# Nanobody substitutions against an Arenibacter heavy-metal-associated domain

The target is a heavy-metal-associated domain-containing protein from Arenibacter; the sequence shown may be a single domain of it. Its site lies mostly on beta strands and mixes hydrophobic, acidic and basic side chains.

Target sequence: MWAVAKIQHLKTDADRLKIIRNLNRILDIRVVDVDVLEGKLFFRYKNSFAFEQAKRELYRIGYPMITYTRSGEPNESTDQSYWT

The binder is a 120-residue nanobody (VHH), with binding loops CDR1, CDR2 and CDR3.

Starting design: QVQLQESGGGLVQAGGSLRLSCAASGSTFNIIMMGWYRQAPGKEREQVAGILYTGATFYADSVKGRFTISRDNDTVYLQMNSLKPEDTAVYYCAAYKQISKDGILLEPYWGQGTQVTVSS

Structure prediction before any mutation:
Amino acid sequence: MWAVAKIQHLKTDADRLKIIRNLNRILDIRVVDVDVLEGKLFFRYKNSFAFEQAKRELYRIGYPMITYTRSGEPNESTDQSYWT
Amino acid sequence: QVQLQESGGGLVQAGGSLRLSCAASGSTFNIIMMGWYRQAPGKEREQVAGILYTGATFYADSVKGRFTISRDNDTVYLQMNSLKPEDTAVYYCAAYKQISKDGILLEPYWGQGTQVTVSS
Repeated sequence: MWAVAKIQHLKTDADRLKIIRNLNRILDIRVVDVDVLEGKLFFRYKNSFAFEQAKRELYRIGYPMITYTRSGEPNESTDQSYWT
Repeated sequence: QVQLQESGGGLVQAGGSLRLSCAASGSTFNIIMMGWYRQAPGKEREQVAGILYTGATFYADSVKGRFTISRDNDTVYLQMNSLKPEDTAVYYCAAYKQISKDGILLEPYWGQGTQVTVSS
């Protein structure tokens, strides 16, 4: 599974490096890329617990998720009718 | 709308190589990731490789060092080297658009699949 998140305070390469170092210490998390210009973080996670750990860690180090979008698991369908 | 057309599957001997192609057409401007998934008989579909709009790539551990994903405009390739019988599966191209402002799940577009068979 992977996610893309808009990250508050992600402005510099120093911010990028701090995020990478702290998230890659989480067992079931792997950072794929950090787009500093767009303020976006791309990462893989094994389960919903790992995703929540990444969200909490980002909050703790001063880079909270503003919004995020997650891919479905294999054989998992997605549905745009969730919009209200 | 995104249409995905896969090609390049087939039968190959173990140790051989294949190159898969996936051409995306339609409204492709907000695709943020394209990738390859595979499903073997009786198994769940698994992610094989992906490439982001930034050019960054990632791979499943089982294919790292053997498979290479690349992109040329709206076409994505999977170069598969040192193929093993365990790589036998239907390979699916997927494309993800970011269409949510409030964190809802991405809607993946799927190709029809292409069969890869690796004989020993």

Both chains are numbered sequentially, without antibody-specific numbering. Every structure and outcome here comes from computation, and none has been tested in the laboratory. Each round alters the template, meaning the best design so far, and is compared with it. Substitutions are always in the binder.

## Round 1: Leu52Tyr and Tyr59Arg

Q: What happens when CDR2 receives Leu52Tyr and Tyr59Arg together?

A: Predicted affinity decreases. In the template, Leu52 rests against the target's Val32 and Phe42, and Tyr59 makes a backbone hydrogen bond to the target's Arg44. The variant cannot be placed reliably on the target. Tyrosine may crowd the hydrophobic patch, or arginine may repel Arg44; this round cannot separate the two.

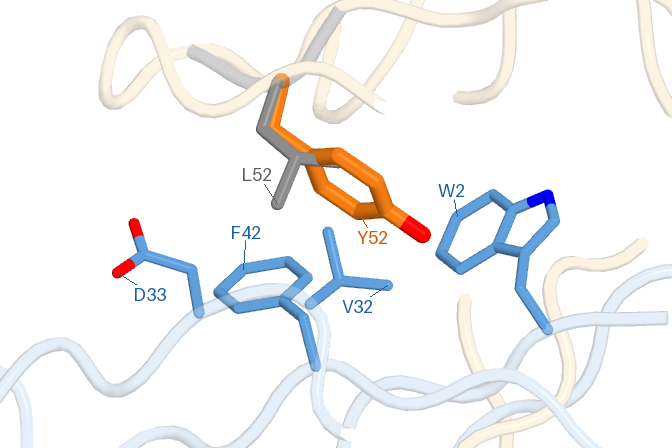
Leu52Tyr overlaid on the template's pose near target Trp2, Val32, Asp33 and Phe42, with the old side chain gray, the new one orange and target residues blue. Throughout, dashed lines are the polar contacts of just the one model drawn; only those that persist from model to model count as bonds in the text.

## Round 2: Phe58Asn

Q: How does Phe58Asn in CDR2 fare?

A: It is computed to be unfavorable. The Phe58 ring lies against the target's Trp2, Val32 and Arg44, and with asparagine the binding position becomes uncertain. A small polar amide probably cannot cover this surface as the ring does.

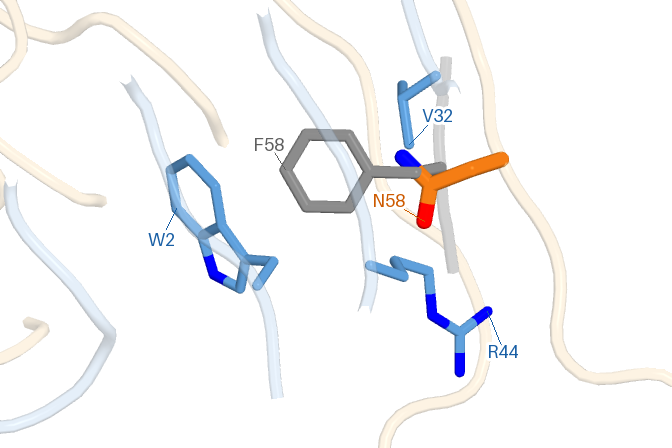
Phe58Asn with target Trp2, Val32 and Arg44.

## Round 3: Thr54Met

Q: What is the effect of Thr54Met in CDR2?

A: Predicted affinity decreases. Thr54 hydrogen-bonds to the target's Asp33 and sits against its Asp35. Methionine has no hydroxyl to offer these carboxylates, which may be why no dependable complex emerges.

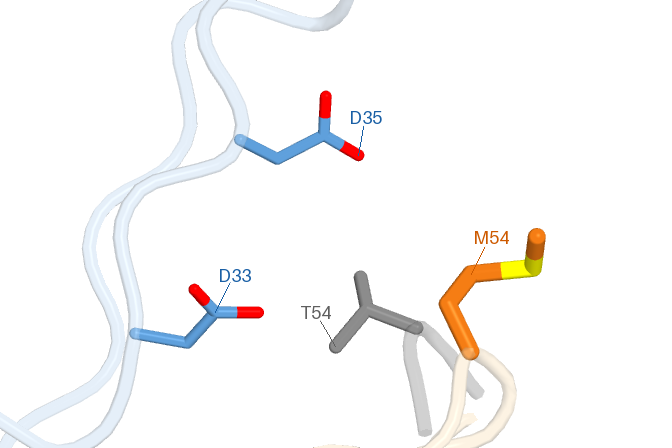
Thr54Met superimposed on the template's pose, beside target Asp33 and Asp35.

## Round 4: Tyr53Arg

Q: How does the design respond to Tyr53Arg in CDR2?

A: The substitution is computed to be unfavorable. Tyr53 hydrogen-bonds to the target's Asp35 while leaning on its Phe42. Arginine could in principle pair with the aspartate, yet the variant has no well-defined placement. The site seems to suit a ring with a polar tip better than a flexible cation.

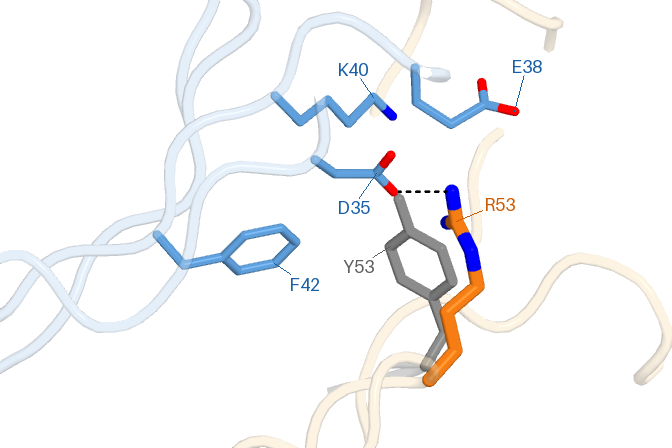
Tyr53Arg among target Asp35, Glu38, Lys40 and Phe42.

## Round 5: Phe58Val and Leu106Phe

Q: What follows from combining Phe58Val in CDR2 with Leu106Phe in CDR3?

A: Predicted affinity decreases. Both original residues contact the target's Trp2. Phe58 also reaches Val32 and Arg44, while Leu106 touches Thr69 and forms a backbone-to-backbone hydrogen bond with Arg70. The variant's pose is unresolved. Valine may be too short or phenylalanine too bulky, but neither is tested alone.

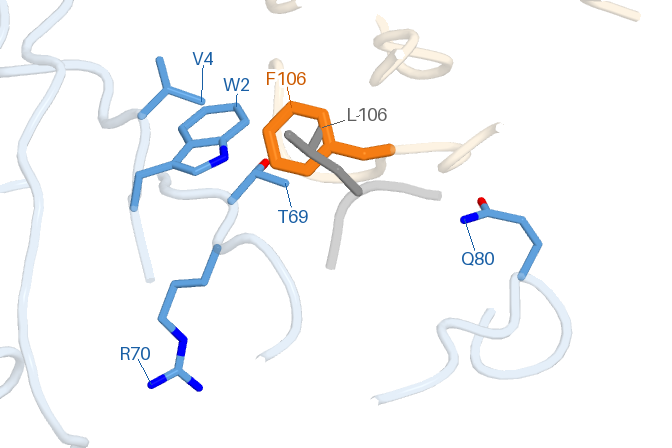
Leu106Phe overlaid on the template's pose, with target Trp2, Val4, Thr69, Arg70 and Gln80.

## Round 6: Phe58Ser

Q: What does Phe58Ser do?

A: This substitution is computed to be unfavorable. Serine removes the ring that spans the target's Trp2, Val32 and Arg44, and no trustworthy pose remains. All three smaller replacements appear in designs that lose ground, suggesting that this position needs a broad nonpolar face.

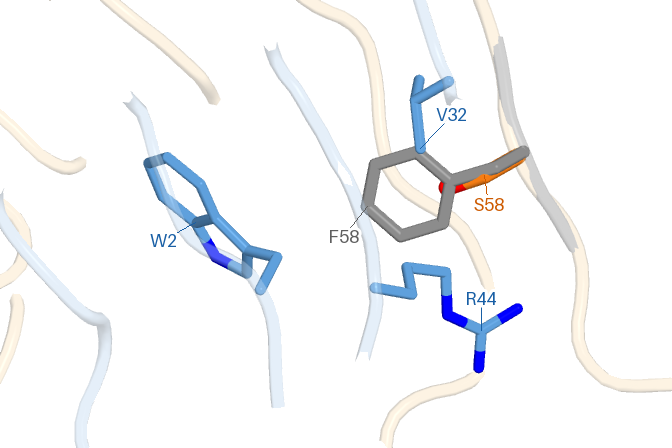
Phe58Ser superimposed on the template's pose, near target Trp2, Val32 and Arg44.

## Round 7: Leu52Arg

Q: How does Leu52Arg compare with the template?

A: Predicted affinity decreases sharply. A long, charged side chain replaces the leucine that meets the target's Val32 and Phe42, and the binder can no longer be positioned with confidence. Burying a charge against these nonpolar residues is probably costly, even with the target's Asp33 nearby.

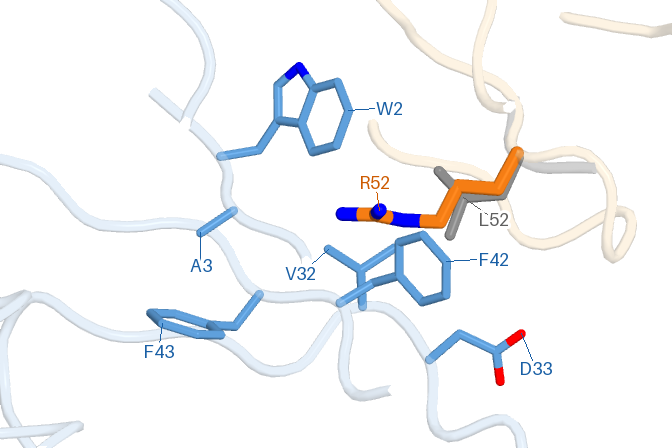
Leu52Arg overlaid on the template's pose, with target Trp2, Val32, Asp33 and Phe42 among its neighbors.

## Round 8: Leu52Tyr

Q: What happens with Leu52Tyr on its own?

A: It is computed to be unfavorable. Leucine's fit against the target's Val32 and Phe42 gives way to an uncertain pose, perhaps because tyrosine is too large or too polar at its tip. This substitution could therefore account for round 1, leaving the effect of Tyr59Arg unknown.

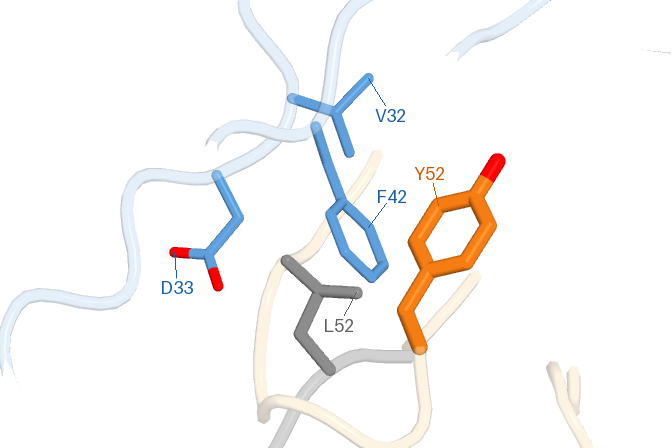
Leu52Tyr beside target Val32, Asp33 and Phe42.

## Round 9: Tyr53Val and Ile104His

Q: How does Tyr53Val in CDR2 fare alongside Ile104His in CDR3?

A: The pair is computed to be strongly unfavorable, and it yields no reliable complex. Valine cannot reproduce Tyr53's hydrogen bond to the target's Asp35 and offers less surface to Phe42. Ile104 bonds to the target's Thr69 through backbone, which histidine might disturb indirectly. Either substitution, or both, could be responsible.

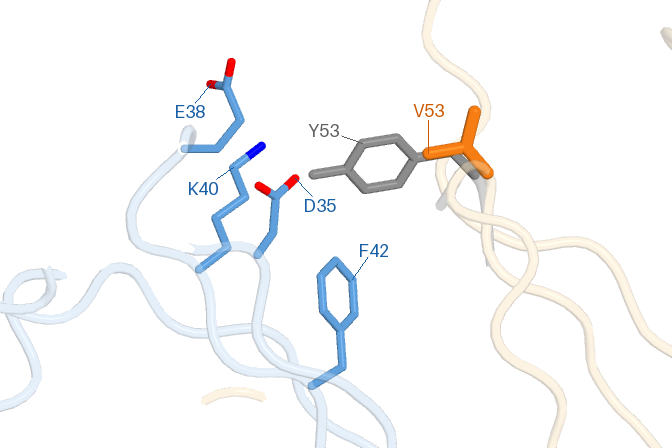
Tyr53Val superimposed on the template's pose, near target Asp35, Glu38, Lys40 and Phe42.

## Round 10: Tyr53Ile and Thr54Phe

Q: What results from the adjacent substitutions Tyr53Ile and Thr54Phe?

A: Predicted affinity decreases. Tyr53 and Thr54 hydrogen-bond to the target's Asp35 and Asp33, respectively, and neither new side chain can do so. The variant's placement is unclear. Facing an acidic patch with only hydrocarbon is a plausible cause, though each substitution's share is unknown.

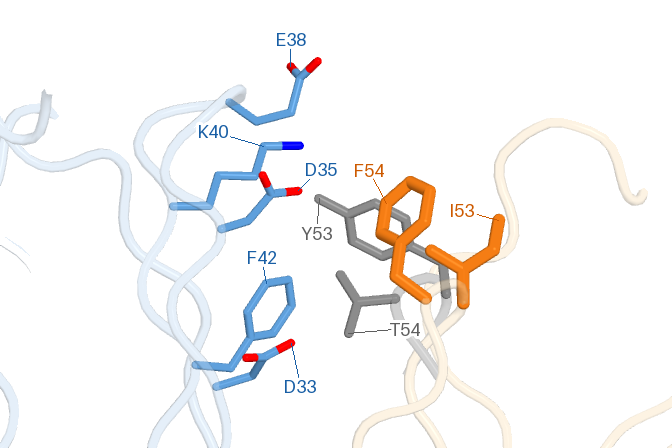
Tyr53Ile and Thr54Phe overlaid on the template's pose, with target Asp33, Asp35, Glu38, Lys40 and Phe42.

## Round 11: Tyr96Lys

Q: What is the effect of Tyr96Lys in CDR3?

A: There is a large decrease in predicted affinity. Tyr96 lies against the target's Trp2 and Ser71, whereas the lysine variant finds no convincing position. A flexible, charged chain is probably a poor stand-in for a flat ring beside this tryptophan.

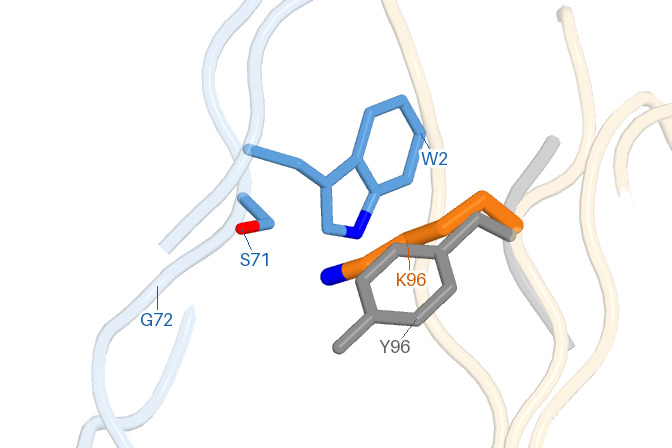
Tyr96Lys superimposed on the template's pose, near target Trp2, Ser71 and Gly72.

## Round 12: Leu52Gln

Q: How does the design respond to Leu52Gln?

A: The substitution is computed to be strongly unfavorable. Glutamine is close to leucine in size but brings a polar amide to the target's Val32 and Phe42, and the pose becomes unreliable. Since glutamine and arginine cost more than tyrosine, nonpolar character seems to matter most here.

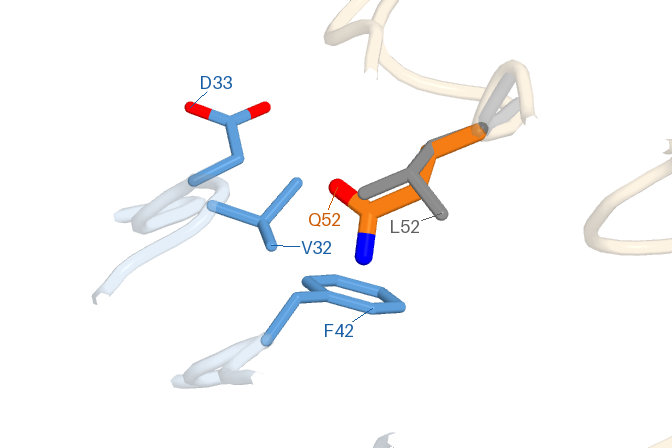
Leu52Gln overlaid on the template's pose, beside target Val32, Asp33 and Phe42.

## Round 13: Ile104Val

Q: What does Ile104Val do?

A: Predicted affinity is essentially unchanged, and the template stays. Ile104's backbone hydrogen bond to the target's Thr69 is no longer seen, and Val104 contacts the target's Gln80 instead. This part of CDR3 may have more than one comparable arrangement.

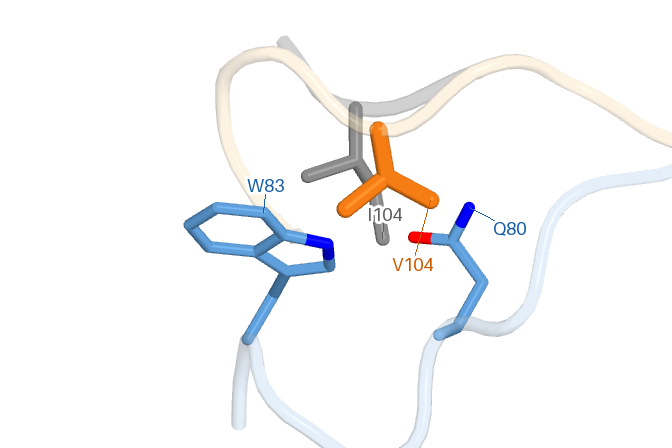
Ile104Val with target Gln80 and Trp83.

## Round 14: Tyr96Pro

Q: How does Tyr96Pro fare?

A: Predicted affinity decreases. Proline removes the ring that meets the target's Trp2 and Ser71, leaving the complex poorly defined. It also restricts the backbone, but since lysine loses ground too, the missing aromatic contact is the simplest shared explanation.

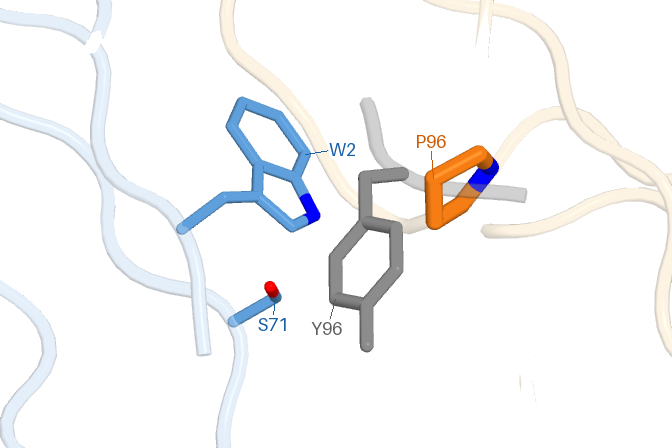
Tyr96Pro near target Trp2 and Ser71.

## Round 15: Ser100Leu

Q: What happens with Ser100Leu in CDR3?

A: The substitution is computed to be roughly neutral and is not kept. Ser100 has no consistent target contact, while Leu100 nestles against the target's Val4 and Tyr68. The binder shifts, bringing its Tyr37 to the target's Pro74 and its Leu105 to Gly72. Added contacts evidently need not raise predicted affinity.

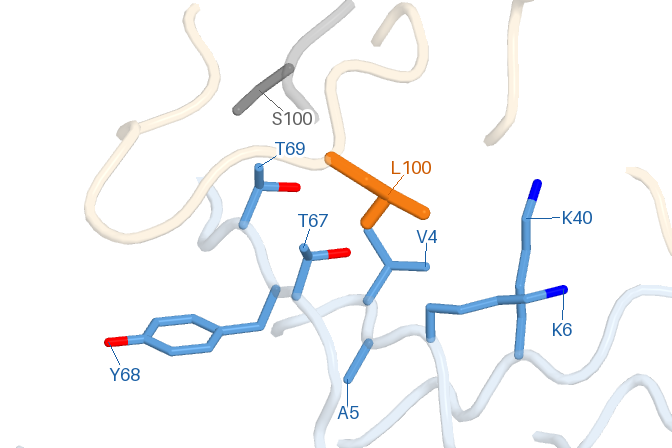
Ser100Leu, with the old binder overlaid on the new pose, near target Val4, Lys6, Thr67 and Tyr68.

## Round 16: Lys101Asp

Q: What is the effect of Lys101Asp in CDR3?

A: Predicted affinity increases, and this variant becomes the template. Lys101 has no lasting contact with the target, and Asp101 only grazes the target's Lys6. Reversing the charge may ease repulsion from that lysine, although so faint a contact leaves the explanation tentative.

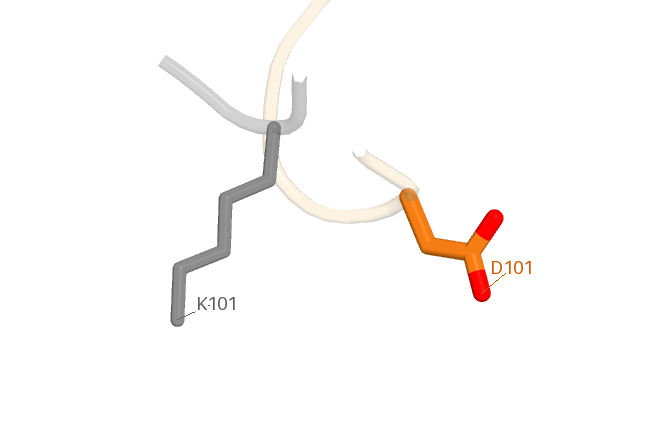
Lys101Asp, with the old binder overlaid on the new pose and no target residue close enough to be drawn.

## Round 17: Pro108Arg

Q: How does Pro108Arg in CDR3 compare with the template?

A: It is computed to be favorable and joins Asp101 in the template. Neither proline nor arginine touches the target consistently, so contacts do not explain the gain. Releasing proline's backbone constraint may let the loop settle differently.

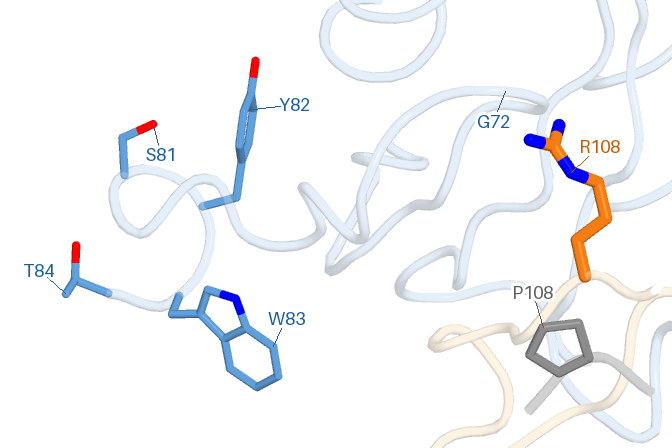
Pro108Arg with target Gly72, Ser81, Tyr82, Trp83 and Thr84.

## Round 18: Gly103Asp and Ile104Leu

Q: What follows from making Gly103Asp and Ile104Leu together in CDR3?

A: Predicted affinity increases, and both are carried forward. In the current template, Gly103 just brushes the target's Lys40; Asp103 instead makes a backbone hydrogen bond to its Thr67. Like Ile104, Leu104 lies against the target's Val4, Ala5, Lys6 and Thr67 and bonds through backbone to Thr69, but it gives up close packing with Tyr68 and Thr69. The binder's Tyr53 also settles against the target's Asp35. The new hydrogen bond may help secure the loop, though neither substitution can be credited alone.

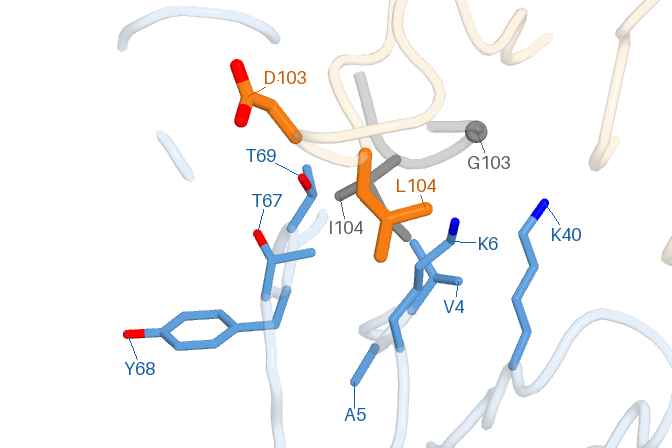
Gly103Asp and Ile104Leu with target Val4, Ala5, Lys6, Lys40, Thr67, Tyr68 and Thr69.

## Round 19: Tyr53Lys and Asp101Gln

Q: What results from pairing Tyr53Lys with Asp101Gln?

A: The pair is computed to be unfavorable, so the template stands. Tyr53 engages the target's Asp35 and Phe42, whereas Lys53 holds no stable contact. Asp101 by now has a backbone hydrogen bond to the target's Lys6, but Gln101 merely skims Lys6 and Glu38. As the binder shifts, its Met33 and Phe58 reach the target's Phe42 while its Ile32 leaves it, and its Leu52 trades the target's Val32 for Asp33. Losing either hydrogen bond could contribute.

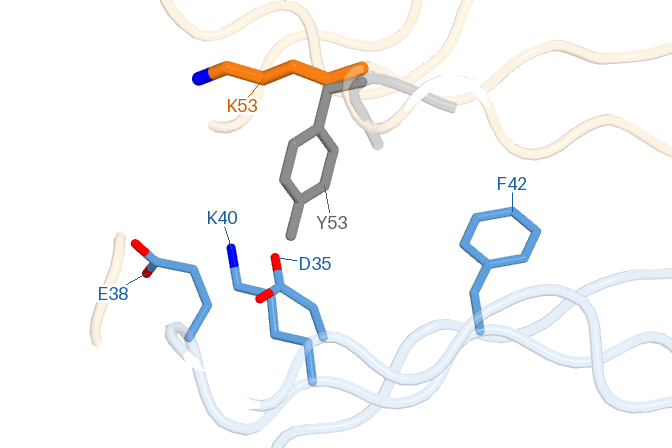
Tyr53Lys among target Asp35, Glu38, Lys40 and Phe42.

## The resulting design

The best design overall comes from round 18 and carries Lys101Asp, Gly103Asp, Ile104Leu and Pro108Arg, all in CDR3. Its predicted affinity is far higher than that of the starting design, and its interface is modelled with moderate confidence.

Final sequence: QVQLQESGGGLVQAGGSLRLSCAASGSTFNIIMMGWYRQAPGKEREQVAGILYTGATFYADSVKGRFTISRDNDTVYLQMNSLKPEDTAVYYCAAYKQISDDDLLLERYWGQGTQVTVSS

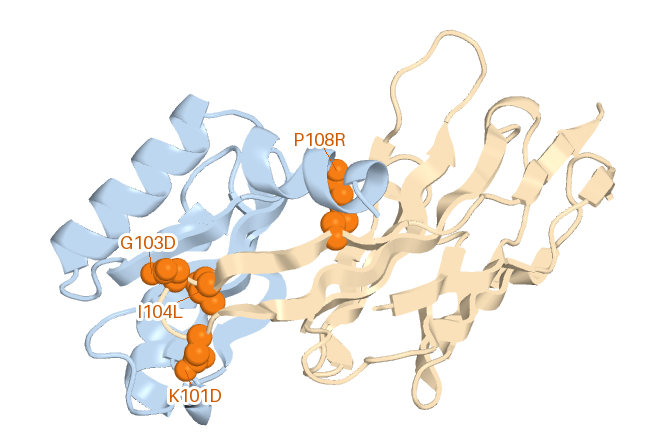
The whole final complex, with the target pale blue, the binder pale orange and side chains that differ from the start as orange spheres.

## What this target wants from a binder

The predictions favor nonpolar cover for the target's Trp2, Val32 and Phe42. On the binder, that means a compact hydrophobic leucine at 52 and aromatic rings at 58 and 96, supported by Ile32, Met33 and Leu106. For the target's Asp33 and Asp35, they favor the hydroxyl-bearing Thr54 and Tyr53. The binder's Tyr59 and Gln98 add hydrogen bonds to the target's Arg44 and Lys40.

In CDR3, the predictions favor aspartate over lysine at 101, arginine over proline at 108, and Asp103 together with an aliphatic Leu104. Positions 101, 103 and 104 make backbone hydrogen bonds to the target's Lys6, Thr67 and Thr69, so loop shape probably matters alongside charge.

They disfavor polar or bulky residues at 52, removing the rings at 53, 58 or 96, and hydrophobic replacements at 54. A positive charge at 53 does not substitute for tyrosine, despite the acidic residues nearby.